The target was Replication factor A protein 3 from Pichia.

Target sequence: MESIRVDATLLQQFIGHTVRIIAQVKQVTGNSFVAESNGTVQFTSEADTNELIQGHWYEIVGIVQKDLSIVALQWFDFGENFNASAATKLVEVVHRLPELYYSKD

Starting minibinder sequence: MSREERIARTLMEVALAIALQYFKEKGKGSDEEFYEVIRLIAKKEKAGWREIAELLLDEEARDKEFRELLKEVRQ

Modelled complex:
Amino acid sequence: MESIRVDATLLQQFIGHTVRIIAQVKQVTGNSFVAESNGTVQFTSEADTNELIQGHWYEIVGIVQKDLSIVALQWFDFGENFNASAATKLVEVVHRLPELYYSKD
Amino acid sequence: MSREERIARTLMEVALAIALQYFKEKGKGSDEEFYEVIRLIAKKEKAGWREIAELLLDEEARDKEFRELLKEVRQ
């Protein structure tokens, strides 16, 4: 089963869950970073954040914390050319049509 | 799943979401009617997101199927 796609507006509902979030990295400070995904999300990572590129879009897999930050476990670089509206629409569609995205077939 | 396959899958999911939103905006029904039509197509065809995306790329089949099923949802 794939991790559930979320954005900033859904984090409260998924505290304690491993989620997927498409976000544009805005600032990297130490092993923390801030990214935008229909809202601002704070991330921390035990992995080296030196490879993260400000302005790039990533799919980030992580665990939602009680303070609504995410502990990032993995990320996948999509480059500079991603669309914020497209990311928001994907989250909407996935939650409206879960049977398409989580089908066992 | 490889990194390349994960990226490609996500891009196809985005393409489906964009296509679905486009047809939702062009339809005169409610959001619930639109999503129910998509559910009926998926159930009838045993289709996942890839098959739905392929249907949406075929304009003639897409428009015919969508119109017929929307009438069923409204009854």
């Amino acid at each position: 089963m794939e991790s559930i796609r979320v954005d900033a507006t859904l984090l409260q509902q998924f505290i304690g869950h491993t989620v997927r979030i498409i976000a544009q990295v805005k600032q990297v400070t130490g092993n923390s970073f801030v990214a935008e995904s229909n809202g601002t999300v704070q991330f921390t990572s035990e992995a080296d954040t030196n490879e993260l590129i400000q302005g790039h879009w990533y799919e980030i897999v992580g665990i939602v914390q009680k303070d609504l930050s995410i502990v990032a476990l993995q990320w996948f670089d999509f480059g500079e050319n991603f669309n914020a509206s497209a990311a928001t629409k994907l989250v909407e569609v996935v939650h409206r049509l879960p049977e398409l995205y989580y089908s066992k077939d | 799943m490889s990194r390349e396959e994960r990226i490609a899958r996500t891009l196809m999911e985005v393409a489906l979401a964009i296509a679905l939103q486009y047809f939702k905006e062009k339809g005169k029904g409610s959001d619930e009617e639109f999503y129910e039509v998509i559910r009926l197509i998926a159930k009838k065809e045993k289709a996942g997101w890839r098959e739905i995306a392929e249907l949406l790329l075929d304009e003639e089949a897409r428009d015919k199927e969508f119109r017929e099923l929307l009438k069923e949802v409204r009854q």

Nothing here was measured; every structure and every outcome was a computed prediction.

## Step 1: L16I+G48I

Binder Leu16, in helix 1, lay at the edge of contact with target Leu100 and Tyr101, and Gly48, in a binder loop, grazed the same leucine. With both changed to isoleucine, the design ranked worse than the starting design, which remained the parent sequence. No reliable pose emerged, so contacts could not explain the loss. Branching close to the backbone may have strained the helix or the loop.

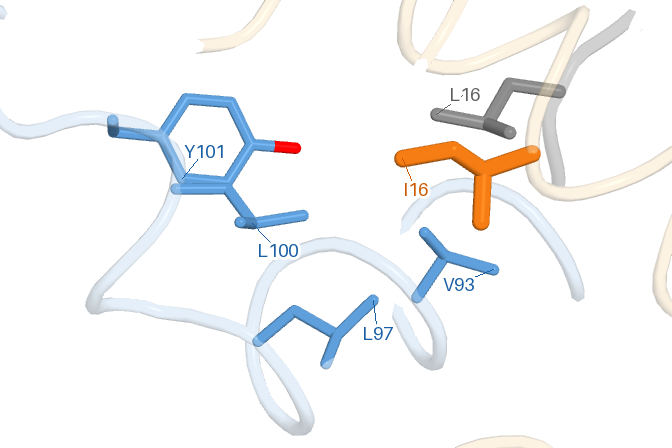
L16I beside target Val93, Leu97, Leu100 and Tyr101, with the old side chain gray, the new one orange and target residues blue. Throughout, dashed lines are the polar contacts of just the one model drawn; only those that persist from model to model count as bonds in the text.

## Step 2: L20R

Leu20 of binder helix 1 made only slight contact with target Val93 and Leu97. The arginine variant was predicted to bind more weakly and was set aside. Its placement was uncertain, but a charged group probably suited these nonpolar neighbors less well than leucine had.

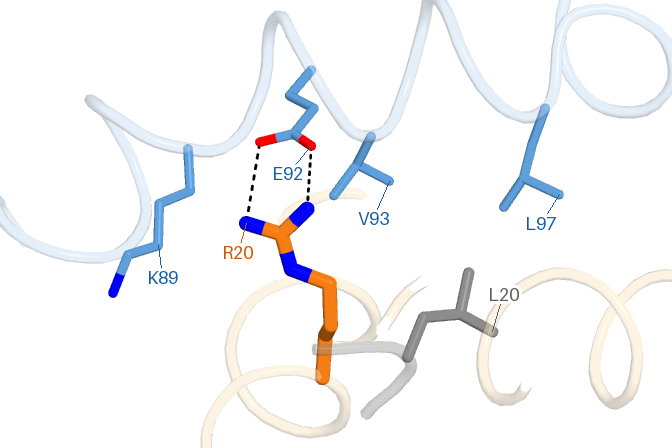
L20R near target Lys89, Glu92, Val93 and Leu97.

## Step 3: I7A+E13K+R39K+G48L

Binder Ile7 rested on target Phe78, and binder Gly48 skirted target Leu100. The binder's Glu13 and Arg39 formed salt bridges with target Arg5 and Glu99, respectively. This combination ranked worse than the parent sequence and had no dependable binding geometry. Reversing the charge opposite target Arg5 was a plausible cause, although the other edits could have contributed.

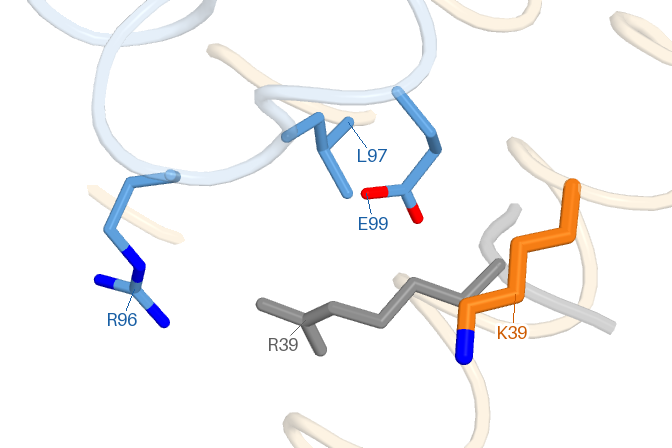
R39K beside target Arg96, Leu97 and Glu99.

## Step 4: I18L+D31Y+Y35M+W49Y

In binder helix 2, Tyr35 hydrogen-bonded to target Glu92 and lay against target Arg96 and Leu97, while Asp31 sat near that same glutamate. Binder Ile18 touched target Ala86, and binder Trp49 brushed target Leu100 and Tyr101. Weaker binding was predicted, and the parent sequence stood. The new contacts were unresolved, but methionine could supply neither the ring nor the hydroxyl of tyrosine, which may have mattered.

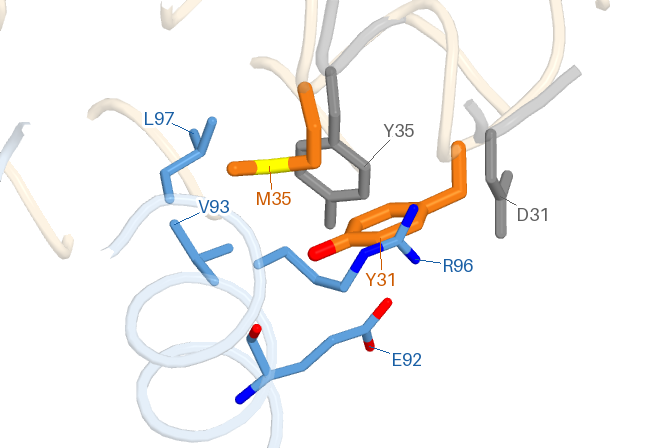
Y35M and D31Y, overlaid on the earlier pose, with target Glu92, Val93, Arg96 and Leu97.

## Step 5: V14P+A47S

Val14, within binder helix 1, loosely faced target Phe82, Ala86 and Leu90, and the binder's loop residue Ala47 just reached target Leu100. The pair of edits ranked worse and was dropped. The variant could not be placed with confidence. Proline, lacking the backbone hydrogen that a helix needs, was the likelier source of trouble.

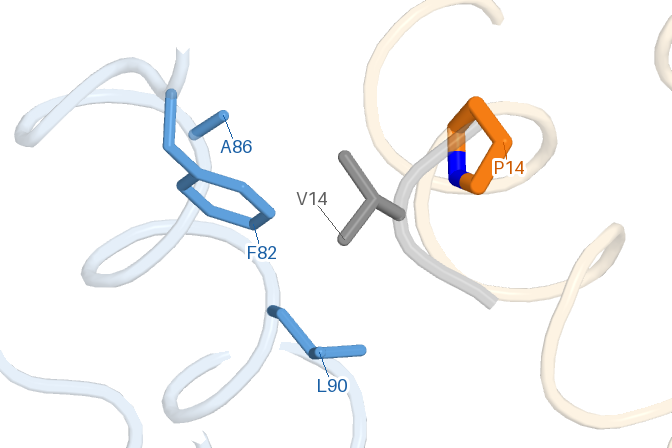
V14P, overlaid on the earlier pose, with target Phe82, Ala86 and Leu90.

## Step 6: R9L+L11R+M12K+V37A

Binder Arg9 formed a salt bridge with target Glu2, and binder Leu11 leaned on Phe78 in a target strand. The binder's Met12 and Val37 had no lasting contact with the target. The variant ranked better and became the parent sequence.

Binder Arg11 still lay against target Phe78 and added a hydrogen bond to its backbone, whereas binder Leu9 lost touch with the target. Binder Val14, Leu20 and Ala42 settled against target Phe82, Val93 and Leu100, respectively. Arginine may have helped by combining a long nonpolar stem with a hydrogen-bonding tip, but its effect was not isolated.

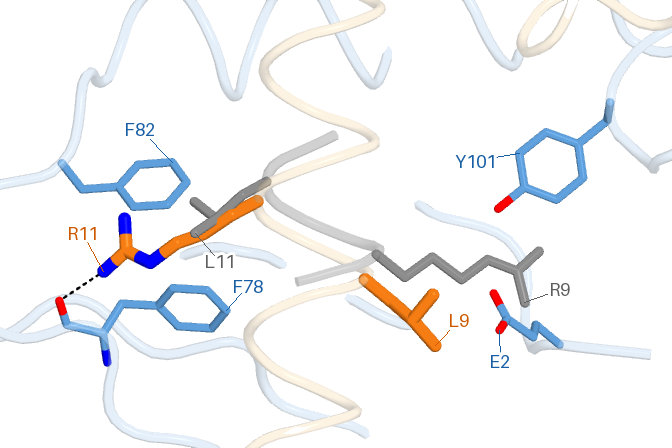
L11R and R9L with target Glu2, Phe78, Phe82 and Tyr101.

## Step 7: Q21K+D31E+I38F+R50Q

The binder's Gln21 and Ile38 lay against target Lys89 and Leu97, respectively. Its Asp31 was near target Glu92, and its Arg50 grazed target Glu2 and Tyr101. These edits ranked far worse than the parent sequence and left no trustworthy pose. Repulsion between the new lysine and target Lys89 was one possible reason, and crowding by phenylalanine another.

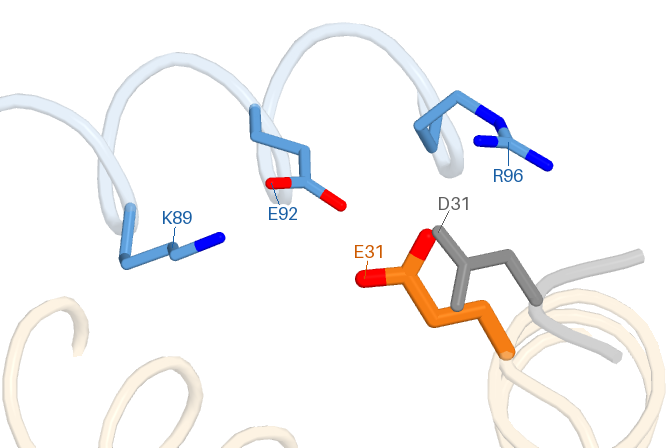
D31E, overlaid on the earlier pose, with target Lys89, Glu92 and Arg96.

## Step 8: L20E+Q21R+R39L+R50H

Binder Leu20 and Gln21 touched target Val93 and Lys89, respectively. Binder Arg39 paired with target Glu99 and hydrogen-bonded to the backbone of target Arg96, while binder Arg50 was peripheral. The design was predicted to bind far more weakly and was discarded. Its contacts could not be established, but leucine could not have kept the arginine's polar bonds, and the new charges in helix 1 probably matched their neighbors poorly.

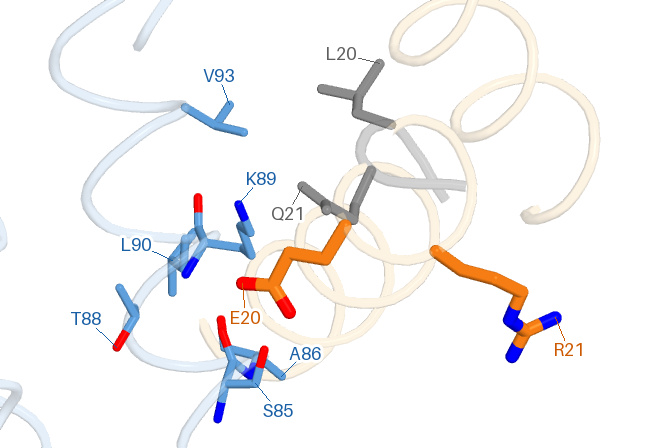
L20E and Q21R, overlaid on the earlier pose, with target Ser85, Lys89, Leu90 and Val93.

## Step 9: I18E+E45K+D63E

Of these binder residues, only Ile18 met the target consistently, at Ala86; Glu45 in helix 2 and Asp63 in helix 4 did not. Tighter binding was predicted, and all three edits were carried forward. Binder Glu18 kept the alanine contact and hydrogen-bonded to Asn83 in a target loop, and binder Tyr35 now also pressed against target Glu92. A polar tip seemed to suit position 18, though the other edits may have shared in the gain.

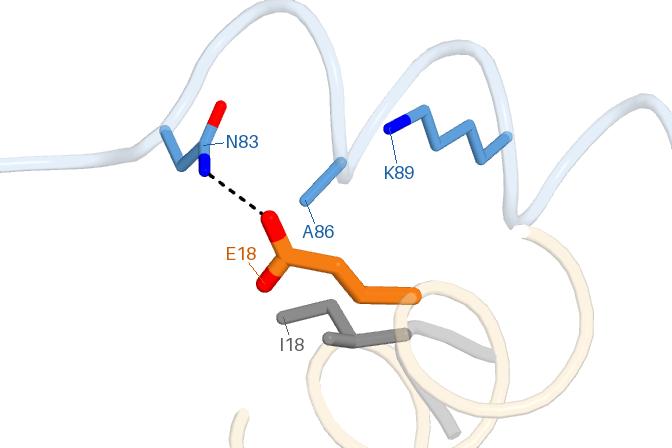
I18E beside target Asn83, Ala86 and Lys89.

## Step 10: F23R+L57A

Neither Phe23 in binder helix 1 nor Leu57 in helix 3 had a persistent partner on the target. Replacing both gave a design that ranked far better and took over as the parent sequence.

The new residues also stayed out of the interface. Elsewhere, binder Asp31 gained a salt bridge with target Lys89, binder Gln21 bonded to the backbone of target Ser85, and binder Glu18 packed against target Asn83. Some packing was lost, including that of binder Leu20 with target Val93. The binder's helices may have shifted slightly, but direct contacts did not explain so large a gain.

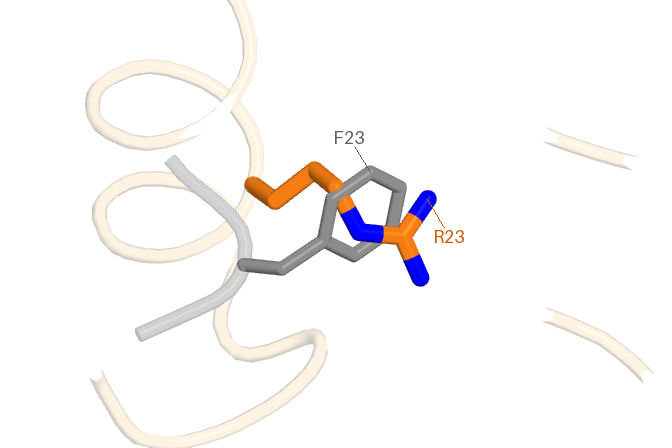
F23R, with no target residue close enough to be drawn.

## Step 11: I7V+V14P+L20E+A47L

Binder Ile7 lay across target Phe76 and Phe78, and binder Val14 met target Phe82. The binder's Leu20 made glancing contact with target Lys89 and Val93, as did its Ala47 with target Leu100. The variant ranked far worse than the parent sequence, and no credible complex was modelled. As in step 5, proline may have disrupted helix 1, here perhaps compounded by a charge at position 20.

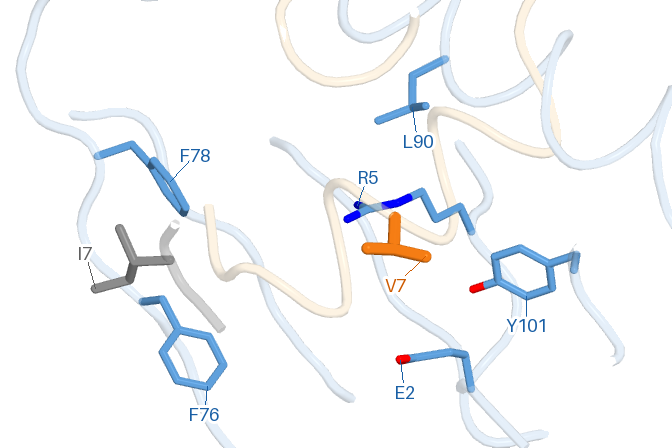
I7V, overlaid on the earlier pose, with target residues including Phe76 and Phe78.

## Step 12: A17L+L20V+I38M+A61E

The small binder residue Ala17 sat against target Ala86, Lys89 and Leu90. Binder Leu20 was loosely engaged nearby, binder Ile38 touched target Leu97, and binder Ala61 lay outside the interface. Predicted binding was far weaker, so the parent sequence stayed. The pose was too uncertain to interpret, but leucine may have been too large for the space that alanine had filled.

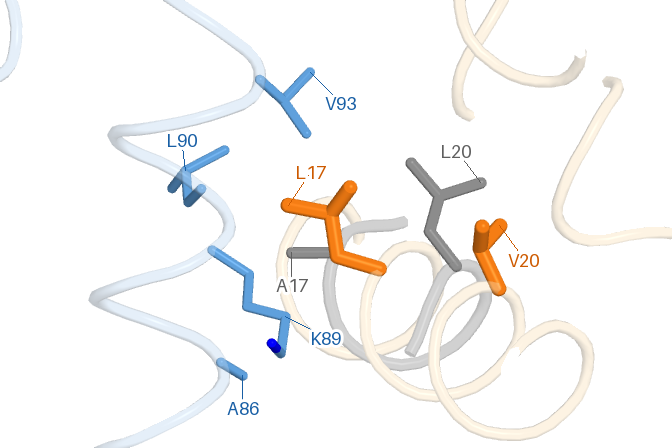
A17L and L20V with target Ala86, Lys89, Leu90 and Val93.

## Step 13: R6Y+I7M+E32D

Binder Arg6 formed a salt bridge with target Glu2, despite lying near target Arg5 and Arg20. Binder Ile7 covered target Phe76 and Phe78, and binder Glu32 paired with target Arg96. The edits ranked worse and were not kept.

The binder's Met7 and Asp32 retained the same partners, and its Tyr6 hydrogen-bonded to target Arg20 and Glu59. However, the bridge from position 6 disappeared, as did the packing of binder Thr10 against target Glu59. These losses may have outweighed the added hydrogen bonds.

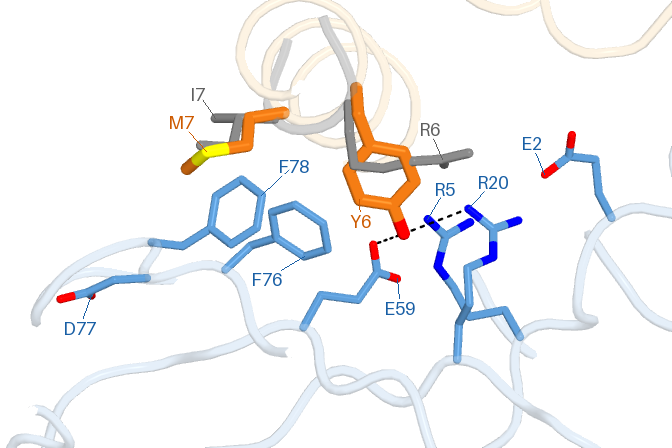
R6Y and I7M with target Glu2, Arg20, Glu59, Phe76 and Phe78.

## Step 14: I41L

Ile41, in binder helix 2, made no sustained contact with the target. The leucine variant ranked better and became the parent sequence. Leu41 was equally uninvolved, so the interface offered no explanation. Leucine's greater preference for helices, or a better fit within the binder, may have steadied the fold.

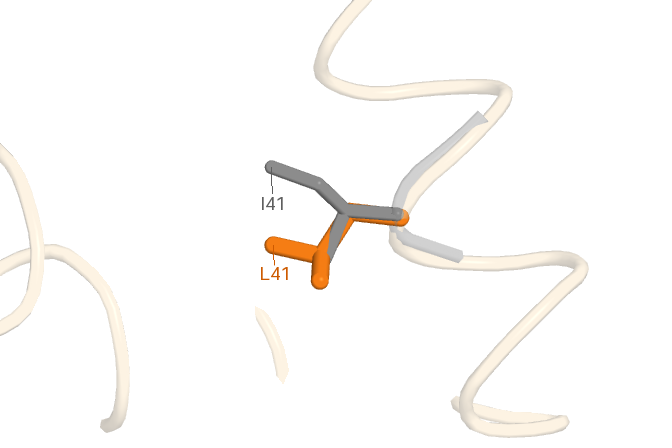
I41L, with no target residue near enough to appear.

## Step 15: R3E+V14T+Q21S+G48F

Binder Arg3 and Gln21 hydrogen-bonded to the backbones of target Trp75 and Ser85, respectively. Binder Val14 touched target Phe82, and binder Gly48 skimmed target Leu100 and Ser103. The ranking was essentially unchanged, and the parent sequence was retained.

Both hydrogen bonds vanished, but binder Thr14 kept the phenylalanine contact, and binder Phe48 packed against the residues that glycine had only approached. Gains and losses may have cancelled. Bulk at position 48 was thus tolerable in this setting, which argued against blaming size alone in steps 1 and 3.

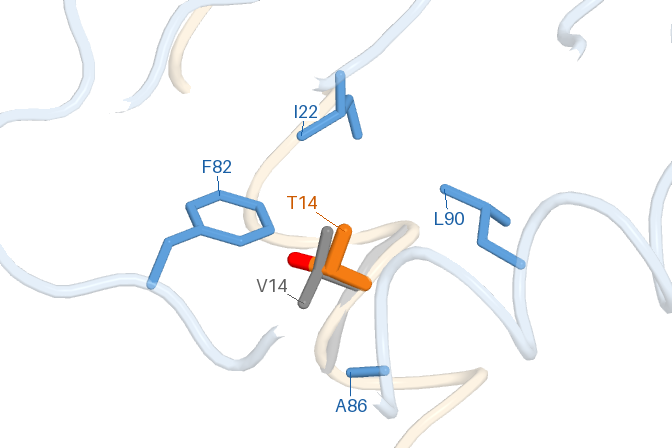
V14T among target Ile22, Phe82, Ala86 and Leu90.

## Step 16: E13D+E18K+Q21E

Along binder helix 1, Glu13 paired with target Arg5, Glu18 bonded to target Asn83, and Gln21 met target Ser85 and Lys89. This variant was predicted to bind far more weakly than the parent sequence.

Binder Asp13 kept its salt bridge, but binder Lys18 lost the asparagine bond. Binder Glu21 paired with target Lys89 while approaching the like charge of target Glu92. The bridges from binder Asp31 and Arg6 were lost, although binder Lys24 gained one. The altered charges probably disturbed a wider network than they replaced.

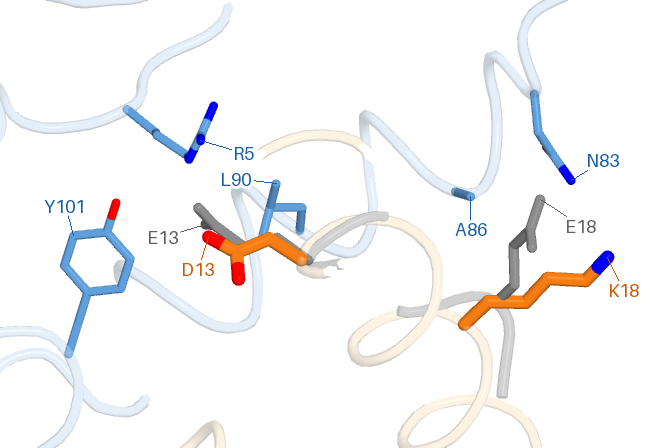
E13D and E18K with target Arg5, Asn83, Ala86, Leu90 and Tyr101.

## Step 17: V14W

Binder Val14 rested against Phe82 in a target loop. With tryptophan in its place, the design ranked far worse and was rejected. The larger ring reached target Ile22 and Phe78 as well, but binder Gln21 lost its bond to target Ser85, and binder Glu18 no longer packed against target Asn83. The extra bulk probably displaced the following turns of helix 1, at a cost that its own contacts did not repay.

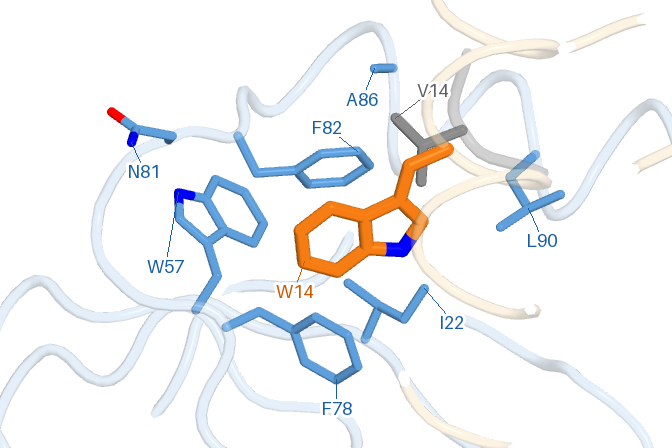
V14W with target residues including Ile22, Trp57, Phe78 and Phe82.

## Step 18: L9R+E18L+E36Q+L41I

Binder Glu18 engaged target Asn83 and Ala86, whereas the binder's Leu9, Glu36 and Leu41 had no regular target partners. Far weaker binding was predicted, leaving the parent sequence in place. Binder Arg9 formed salt bridges with target Glu2 and Asp105, while binder Leu18 kept only the alanine contact. Losing the asparagine bond and undoing step 14 were both plausible causes, and the new bridges did not compensate.

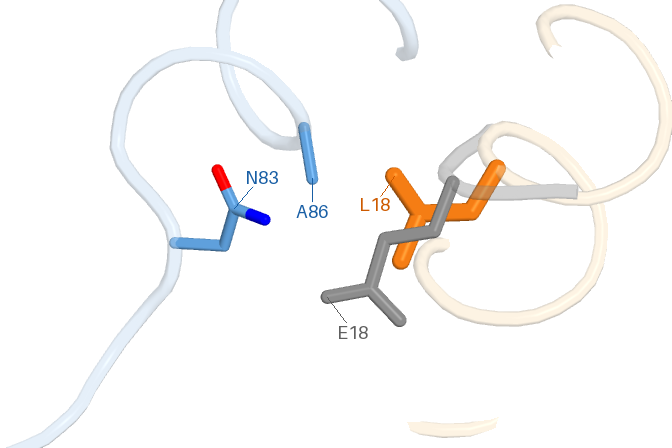
E18L beside target Asn83 and Ala86.

## Step 19: L20I+K24V+F34Y+K64R

Binder Leu20 lay just within reach of target Lys89 and Val93, and the binder's Lys24, Phe34 and Lys64 made no consistent target contact. The combination ranked better and was adopted. Binder Ile20 packed against target Val93, while the other new residues remained outside the interface. Binder Gln21 exchanged its backbone bond to target Ser85 for one to the side chain, and binder Trp49 hydrogen-bonded to target Tyr101. A closer nonpolar fit at position 20 may have helped, but was not tested alone.

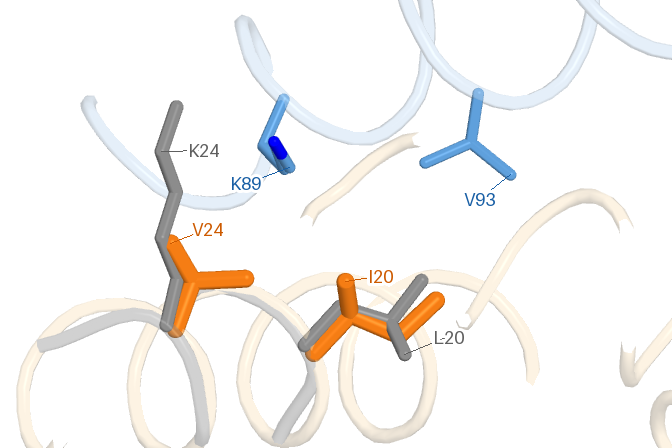
L20I and K24V near target Lys89 and Val93.

## What the predictions favored

The design from step 19 was the best overall, ranking far better than the start, and its interface was predicted with confidence. It carried R9L+L11R+M12K+I18E+L20I+F23R+K24V+F34Y+V37A+I41L+E45K+L57A+D63E+K64R.

Final sequence: MSREERIALTRKEVALAEAIQYRVEKGKGSDEEYYEAIRLLAKKKKAGWREIAELLADEEAREREFRELLKEVRQ

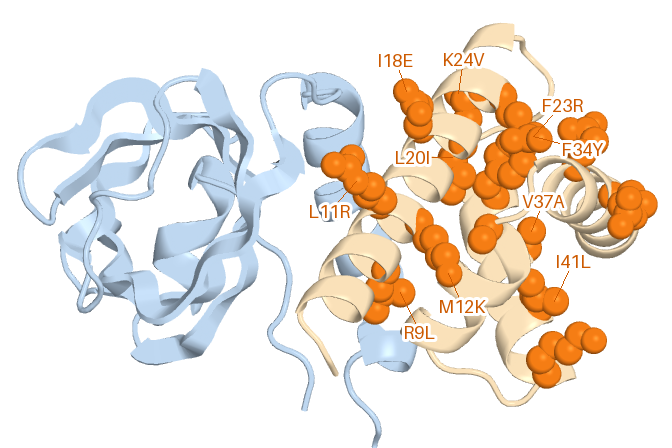
The whole final complex, with the target pale blue, the binder pale orange and side chains that differ from the start as orange spheres.

The predictions favored a closely fitted nonpolar face. Binder Ile7 covered target Phe76 and Phe78, a compact Val14 met target Phe82, and a small Ala17 sat against target Lys89 and Leu90. The binder's Ile20, Tyr35, Ile38, Ala42 and Trp49 together covered target Val93, Leu97, Leu100 and Tyr101.

Around that face, the preferred design matched polar partners. Basic binder residues at 6 and 39 paired with target Glu2 and Glu99, and acidic ones at 13, 31 and 32 with target Arg5, Lys89 and Arg96. Binder Thr10, Arg11, Glu18 and Gln21 hydrogen-bonded to target Glu59, the Phe78 backbone, Asn83 and Ser85, respectively. Most of these preferences were inferred from modelled contacts and combined edits. Positions outside the interface also counted, as F23R+L57A and I41L showed.

The predictions most clearly disfavored tryptophan at binder position 14 and arginine at 20. Less directly, they argued against proline within helix 1, bulk at 17, charge at 21, charge reversal at 13 and giving up the glutamate at 18. They favored preserving the fit along helix 1 over adding contacts at its expense.